# Tuning a minibinder against a DUF4262 domain

The starting design is a 71-residue minibinder with four strands and two helices, and it meets its target mainly through the strands. The target is a DUF4262 domain-containing protein from Geodermatophilaceae, possibly just one domain of it. No measurements stand behind this account, as every structure and outcome is computed.

Target sequence: MRWRRKQTPQPDPSASPSPDAPDPGPPGPEVPGPQDEAQVLDDLRRVVDRFGWAVLHGGGSGPGDPRWSYTVGLSGLGHPEVIVVGLPFEAAETYLNLVGEAVRAGARFSPGVVTTALTDADSPVVFLEVADTGRLAVAEQFAGSVDALQLVWPDSTGKLPWEEGHRNPPHAQPLLGPRPES

Starting design: RYFPGLQRLFDGDRVRFFSAYPADEPLPESFRALLERYPEKSYEIYEASDGYEVPFMELTRAQYEELRAAQ

The binder's Leu9 and Phe18 lie against the target helix carrying Ala91, Thr94, Tyr95 and Leu98. Around them, the binder's Arg16 and Glu25 form salt bridges with target Glu90 and Arg167, and its Tyr52 rests on target Trp153, Pro169 and Ala172.

Each design is built from, and compared with, the best one so far, which I call the template. Residues belong to the binder unless marked as the target's.

## Glutamine in place of Glu58

This substitution is predicted to be tolerated, and the template stays. Glu58 sits on strand 4, close to the like charge of target Glu90. Glutamine removes that pairing but finds no steady partner, so the repulsion probably costs little.

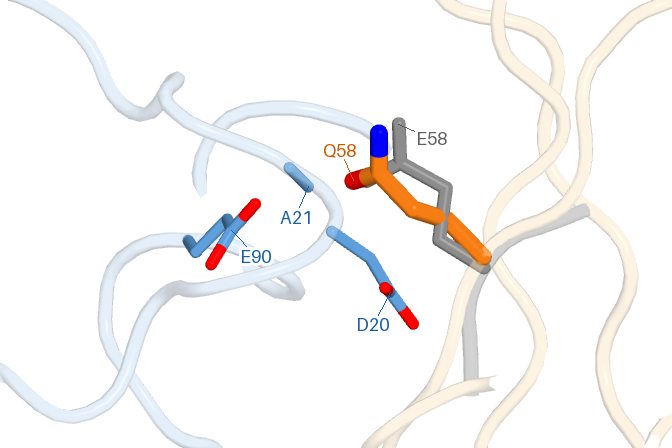
Glutamine in place of Glu58 with target Glu90, showing the old side chain in gray, the new in orange and target residues in blue. Only one of the repeated predictions is pictured each time, with dashes for its possible hydrogen bonds; some don't hold up in repeat predictions, and the text doesn't count them.

## Alanine in place of Arg8

The design is level with the template by the score and is not kept. Arg8, on strand 1, leans on target Asp120. Alanine keeps that contact and adds a backbone hydrogen bond, suggesting that the long cationic side chain is dispensable.

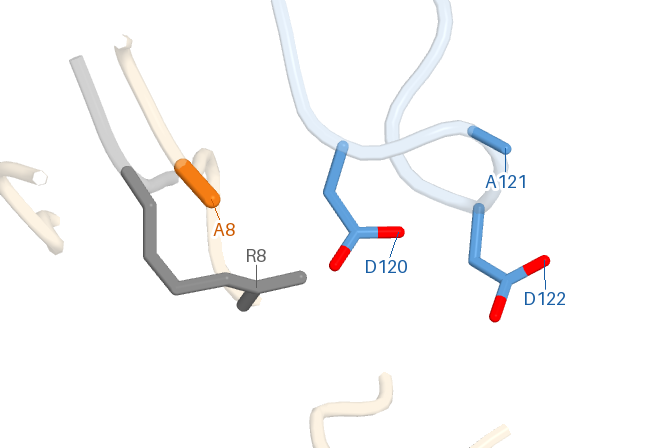
Alanine in place of Arg8, with target Asp120, Ala121 and Asp122.

## Methionine in place of Leu9, proline in place of Phe18, arginine in place of Glu47 and histidine in place of Arg68

Together these are predicted to be severely damaging, and no reliable binding arrangement emerges. Glu47 and Arg68 have no steady target contacts, whereas Leu9 and Phe18 cover the target helix around Tyr95. Proline removes an aromatic ring and a backbone NH from strand 2, making it a plausible but unproven culprit.

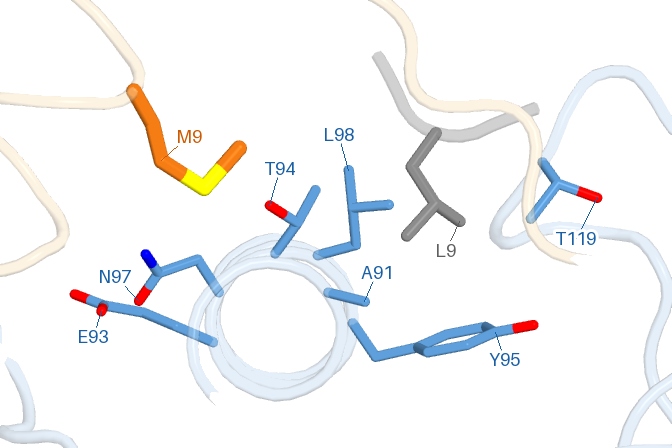
Methionine in place of Leu9, laid onto the earlier design's pose, with target Thr94, Tyr95, Leu98 and Thr119.

## Arginine in place of Pro39 and lysine in place of Glu47

This pair is inferior by the score, and the binder cannot be placed with confidence. Neither original loop residue touches the target steadily, so contacts offer no explanation. Added positive charge or a looser loop might be responsible.

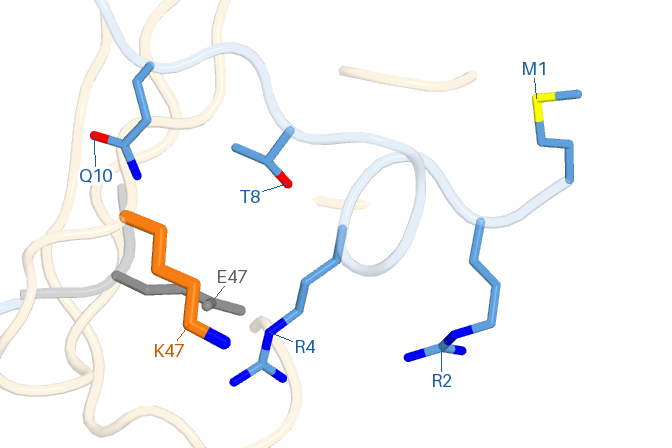
Lysine in place of Glu47, with target Arg2, Arg4 and Thr8.

## Alanine in place of Glu47

Alanine is predicted to be tolerated, leaving the template unchanged. Neither side chain holds on to the target. The acid seems unnecessary, though that does not show that a positive charge would be harmless.

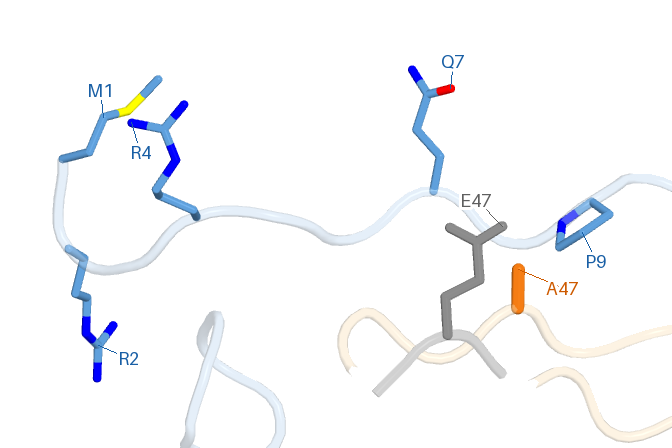
Alanine in place of Glu47, with target Arg2, Arg4 and Gln7.

## Tyrosine in place of Asp11

This design is far superior by the score and becomes the template. Asp11, on strand 1, only grazes target Thr94. Tyrosine packs against target Thr94 and Asn97 and hydrogen bonds to the latter, while Arg8 gains a backbone bond to target Asp120. A large ring with a polar tip likely suits this partly polar helix surface better than a short acid.

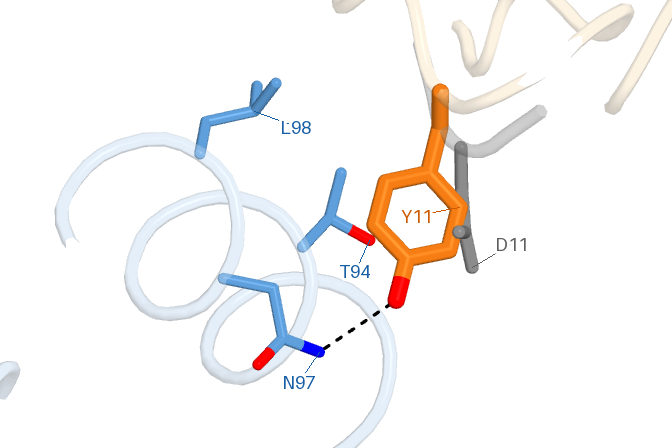
Tyrosine in place of Asp11, with target Thr94, Asn97 and Leu98.

## Leucine in place of Phe10, aspartate in place of Tyr46, isoleucine in place of Ala48 and glutamate in place of Asp50

The set is predicted to be neutral overall and is not adopted. The binder shifts, and Leu10 keeps the contact with target Asp120. Asp46 gives up tyrosine's contacts with target Trp3 and Glu90 for a salt bridge to target Arg67, which Ile48 also reaches. Glu50 makes a backbone hydrogen bond with target His171. Gains and losses may cancel.

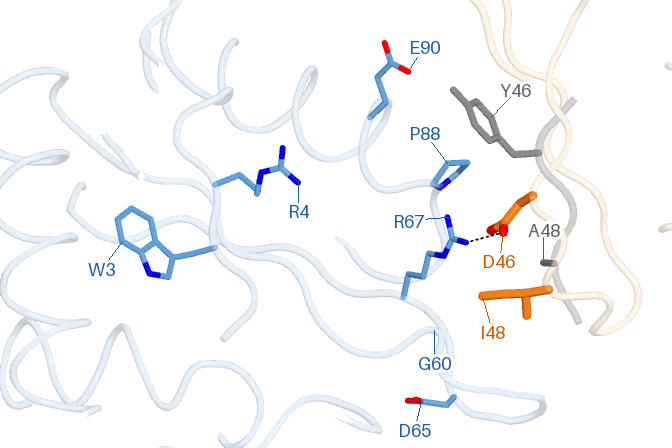
Aspartate in place of Tyr46 and isoleucine in place of Ala48, with target Trp3, Arg67, Pro88 and Glu90.

## Aspartate in place of Glu36, aspartate in place of Ser42, proline in place of Ala48 and isoleucine in place of Tyr52

This combination is predicted to be advantageous, and all four substitutions enter the template. The binder settles differently. Where Ala48 had no steady contact, proline nestles against target Arg67, Gly86, Leu87 and Pro88, with a backbone bond to Arg67. Ile52 loses tyrosine's hydrogen bond to target Gly86, but keeps target Pro169 and Ala172 and adds Asn168.

Asp42 merely brushes target Arg4 and Lys6, and Asp36 has no steady partner. Pro48 may be filling space that Tyr52 vacates, but no single change can take the credit.

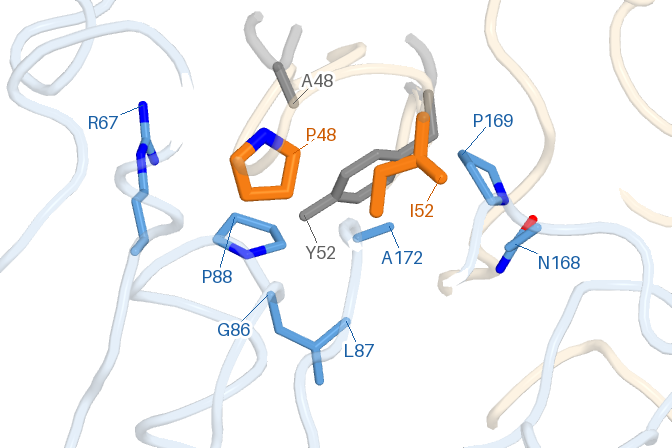
Isoleucine in place of Tyr52 and proline in place of Ala48, with target Arg67, Gly86, Pro88 and Pro169.

## Isoleucine in place of Tyr43

The substitution is predicted to be damaging. From its loop, Tyr43 lies along target Arg4 and Arg5 and bonds to the Arg4 backbone. Isoleucine touches only target Trp3. A flat aromatic ring is probably the better partner for this arginine-rich tail.

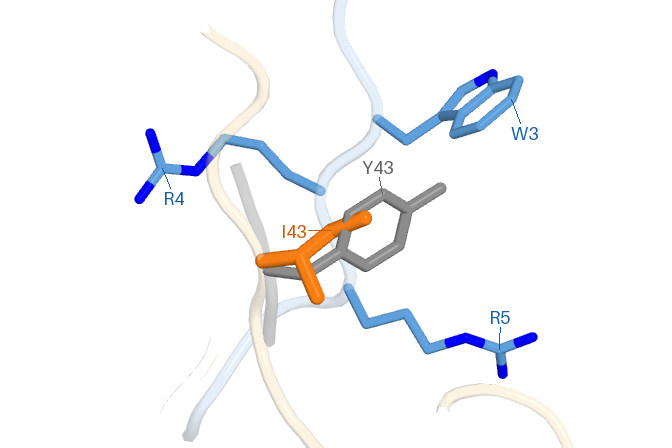
Isoleucine in place of Tyr43, with target Trp3, Arg4 and Arg5.

## Valine in place of Pro39 and methionine in place of Lys41

By the score, this design is far inferior. Both original residues only skim the target's N-terminal tail, and the replacements touch it even less. Elsewhere, Ser49 leaves target Pro66 and Tyr64 loses its hydrogen bond to target Asp120. The slight local contacts suggest an indirect effect, perhaps through loop shape.

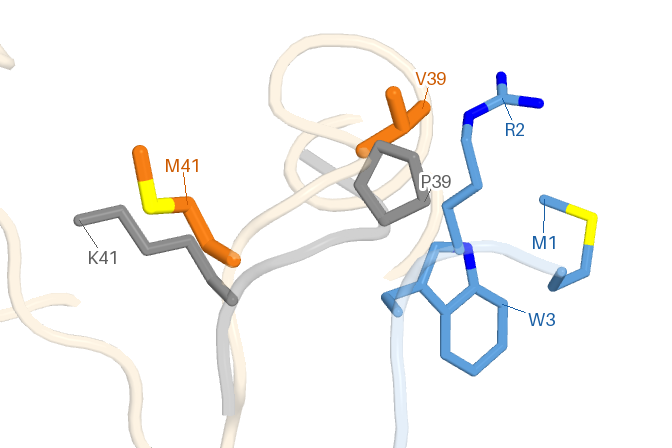
Methionine in place of Lys41 and valine in place of Pro39, with target Met1, Arg2 and Trp3.

## Methionine in place of Gln7

Methionine proves inferior by the score. It packs on target Tyr95, Ser123 and Pro154, but cannot reproduce glutamine's hydrogen bond to Tyr95. Pro4 also loses its backbone bond to target Ser123. This strand 1 site appears to need a polar partner more than extra hydrophobic contact.

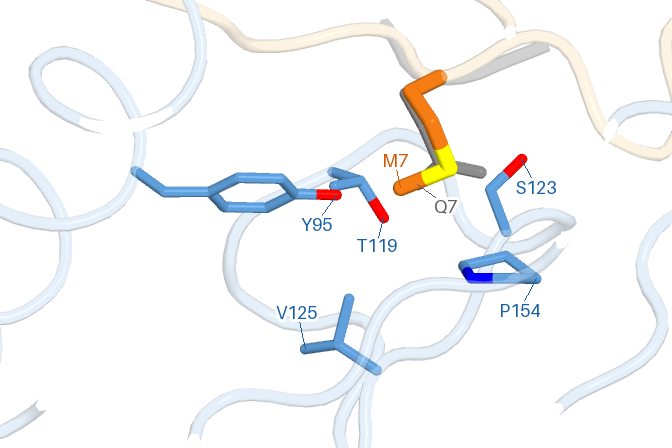
Methionine in place of Gln7, with target Tyr95, Ser123 and Pro154.

## Phenylalanine in place of Ile52

This substitution is predicted to be highly damaging. The ring keeps target Pro169 and Ala172 but loses Asn168, and Pro48 loses its backbone bond to target Arg67. Tyrosine occupied this position in earlier templates, so the trouble may be aromatic bulk in the shifted arrangement with Pro48.

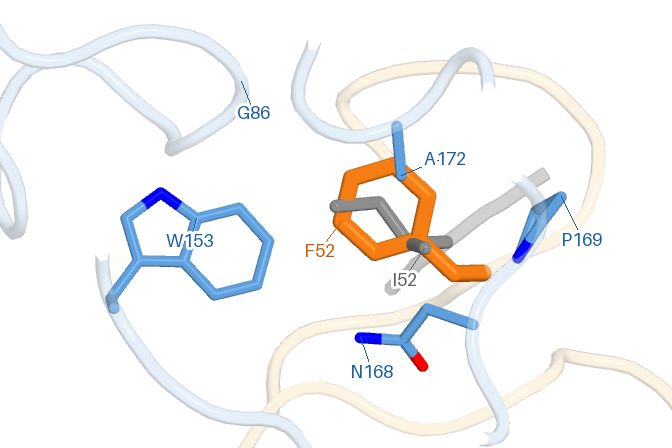
Phenylalanine in place of Ile52, with target Gly86, Asn168, Pro169 and Ala172.

## Arginine in place of Glu40 and methionine in place of Glu58

The pair is far inferior by the score. Neither position contacts the target steadily before or after, yet Tyr11 and Arg16 both lose their packing on target Thr94. Reversing a charge near the target's basic tail could be unfavorable, but the cause remains unclear.

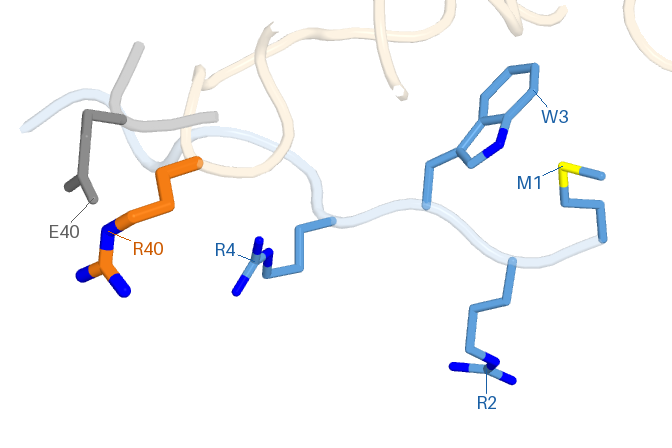
Arginine in place of Glu40, with target Arg2, Trp3 and Arg4.

## Isoleucine in place of Pro39 and leucine in place of Lys41

These substitutions are predicted to be strongly damaging. The faint contacts with the target's tail vanish, as do the backbone bonds from Pro4 to target Ser123 and from Pro48 to target Arg67. Proline may help set the loop's shape, although it has not been replaced on its own.

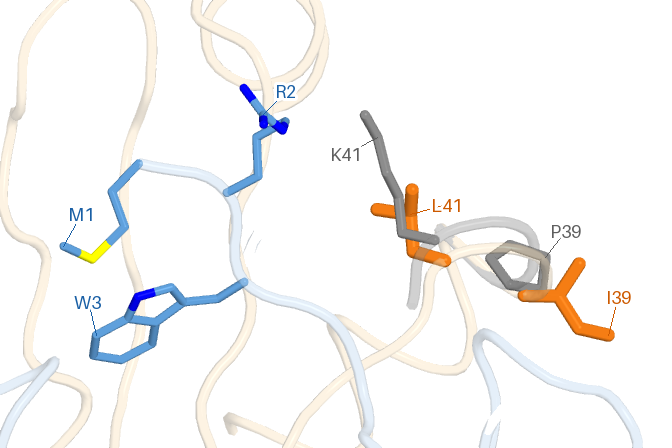
Isoleucine in place of Pro39 and leucine in place of Lys41, with target Met1, Arg2 and Trp3.

## Asparagine in place of Phe10, arginine in place of Glu25, valine in place of Glu40 and phenylalanine in place of Ile52

The result is far inferior by the score, with no dependable model of the complex. Phe52 is already unfavorable alone, and Arg25 puts a like charge where glutamate paired with target Arg167. Asn10 removes the ring resting on target Asp120, while Glu40 had no steady contact. Their separate effects are unknown.

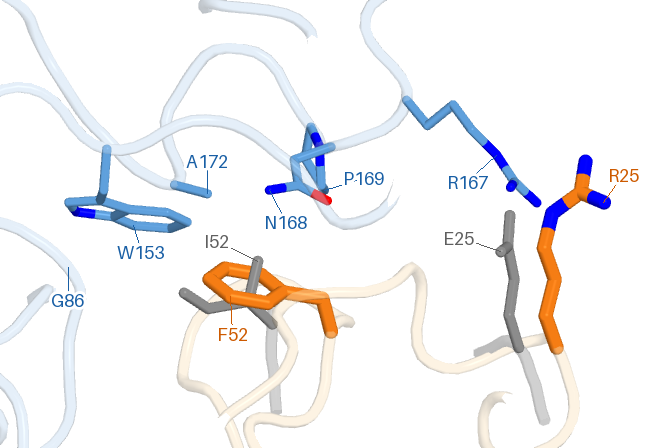
Phenylalanine in place of Ile52 and arginine in place of Glu25, with target Arg167, Pro169 and Ala172.

## Glutamate in place of Pro22 and methionine in place of Ile45

The prediction is that this pair is very damaging. Pro22, on strand 2, packs on target Arg167, whereas glutamate reaches target Asn168 and Pro169. Position 45, on strand 3, touches the target's tail only lightly either way. The binder shifts and Leu9 loses target Leu98 and Thr119, which may outweigh the new contacts.

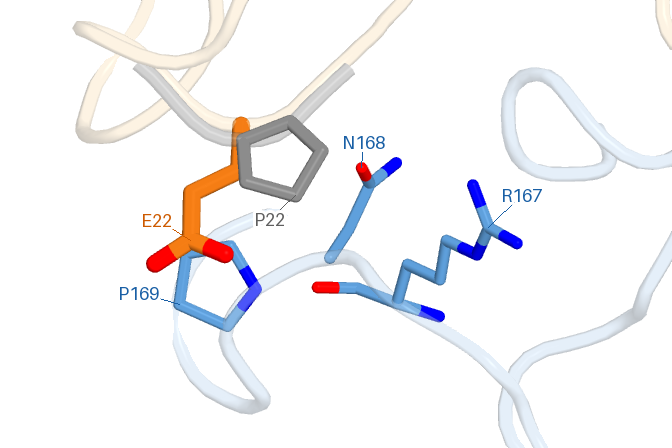
Glutamate in place of Pro22, with target Arg167, Asn168 and Pro169.

## Glutamine in place of Arg8 and proline in place of Phe10

These substitutions are predicted to be advantageous and are carried forward. Gln8 keeps the backbone pairing with target Asp120, though arginine's other contacts there and with target Ala121 disappear. Position 10 moves from target Asp120 to target Leu98, a more natural partner for a nonpolar ring. Proline may also stiffen the strand, but the gain belongs to the pair.

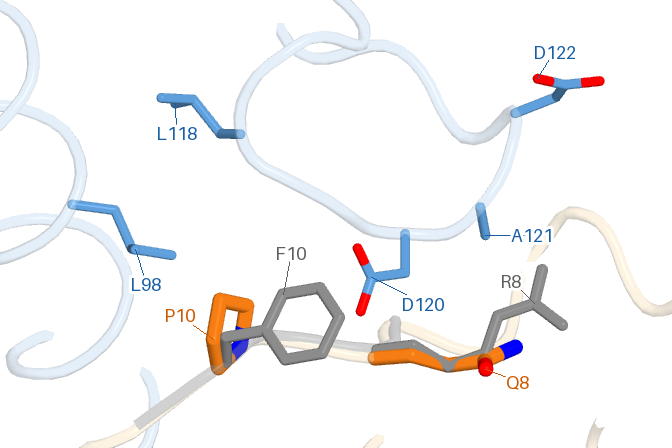
Glutamine in place of Arg8 and proline in place of Phe10, with target Leu98, Asp120 and Ala121.

## The resulting design and what the target wants

That last design is the best overall. It is far superior to the start by the score, and its interface is confidently predicted. It carries Gln8, Pro10, Tyr11, Asp36, Asp42, Pro48 and Ile52.

Final design: RYFPGLQQLPYGDRVRFFSAYPADEPLPESFRALLDRYPEKDYEIYEPSDGIEVPFMELTRAQYEELRAAQ

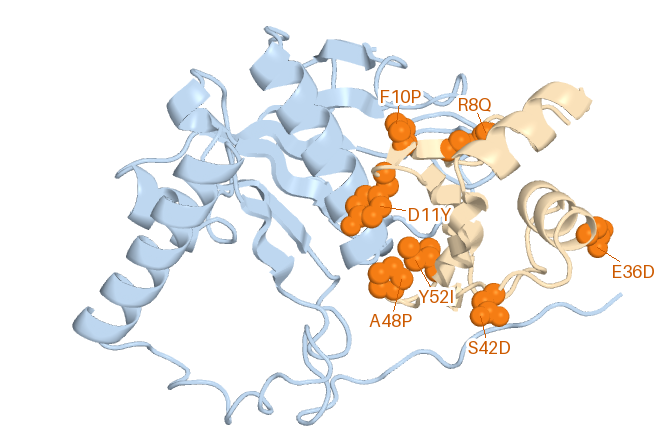
The final complex, with the target pale blue, the binder pale orange and side chains that differ from the start as orange spheres.

The predictions favor nonpolar cover on the target helix from Ala91 to Leu98, supplied by Leu9, Pro10, Phe18 and Tyr11, the clearest single gain. Beside it, they favor a hydrogen-bonding side chain at position 7 for target Tyr95. Position 8 pairs with target Asp120 through its backbone and need not be charged.

At the target loops around Pro88 and Pro169, the favored arrangement is compact, with Pro48 and a branched aliphatic residue at 52. The target's basic tail is met by aromatic Tyr43 and acidic Asp42 and Glu44, and target Arg167 by Pro22 and Glu25.

The predictions argue against phenylalanine at 52 alongside Pro48, methionine at 7 and isoleucine at 43. Less certainly, since these changes came in groups, they discourage replacing Pro22, Pro39 or Lys41, putting proline at 18, and adding positive charge at 25, 40 or 47.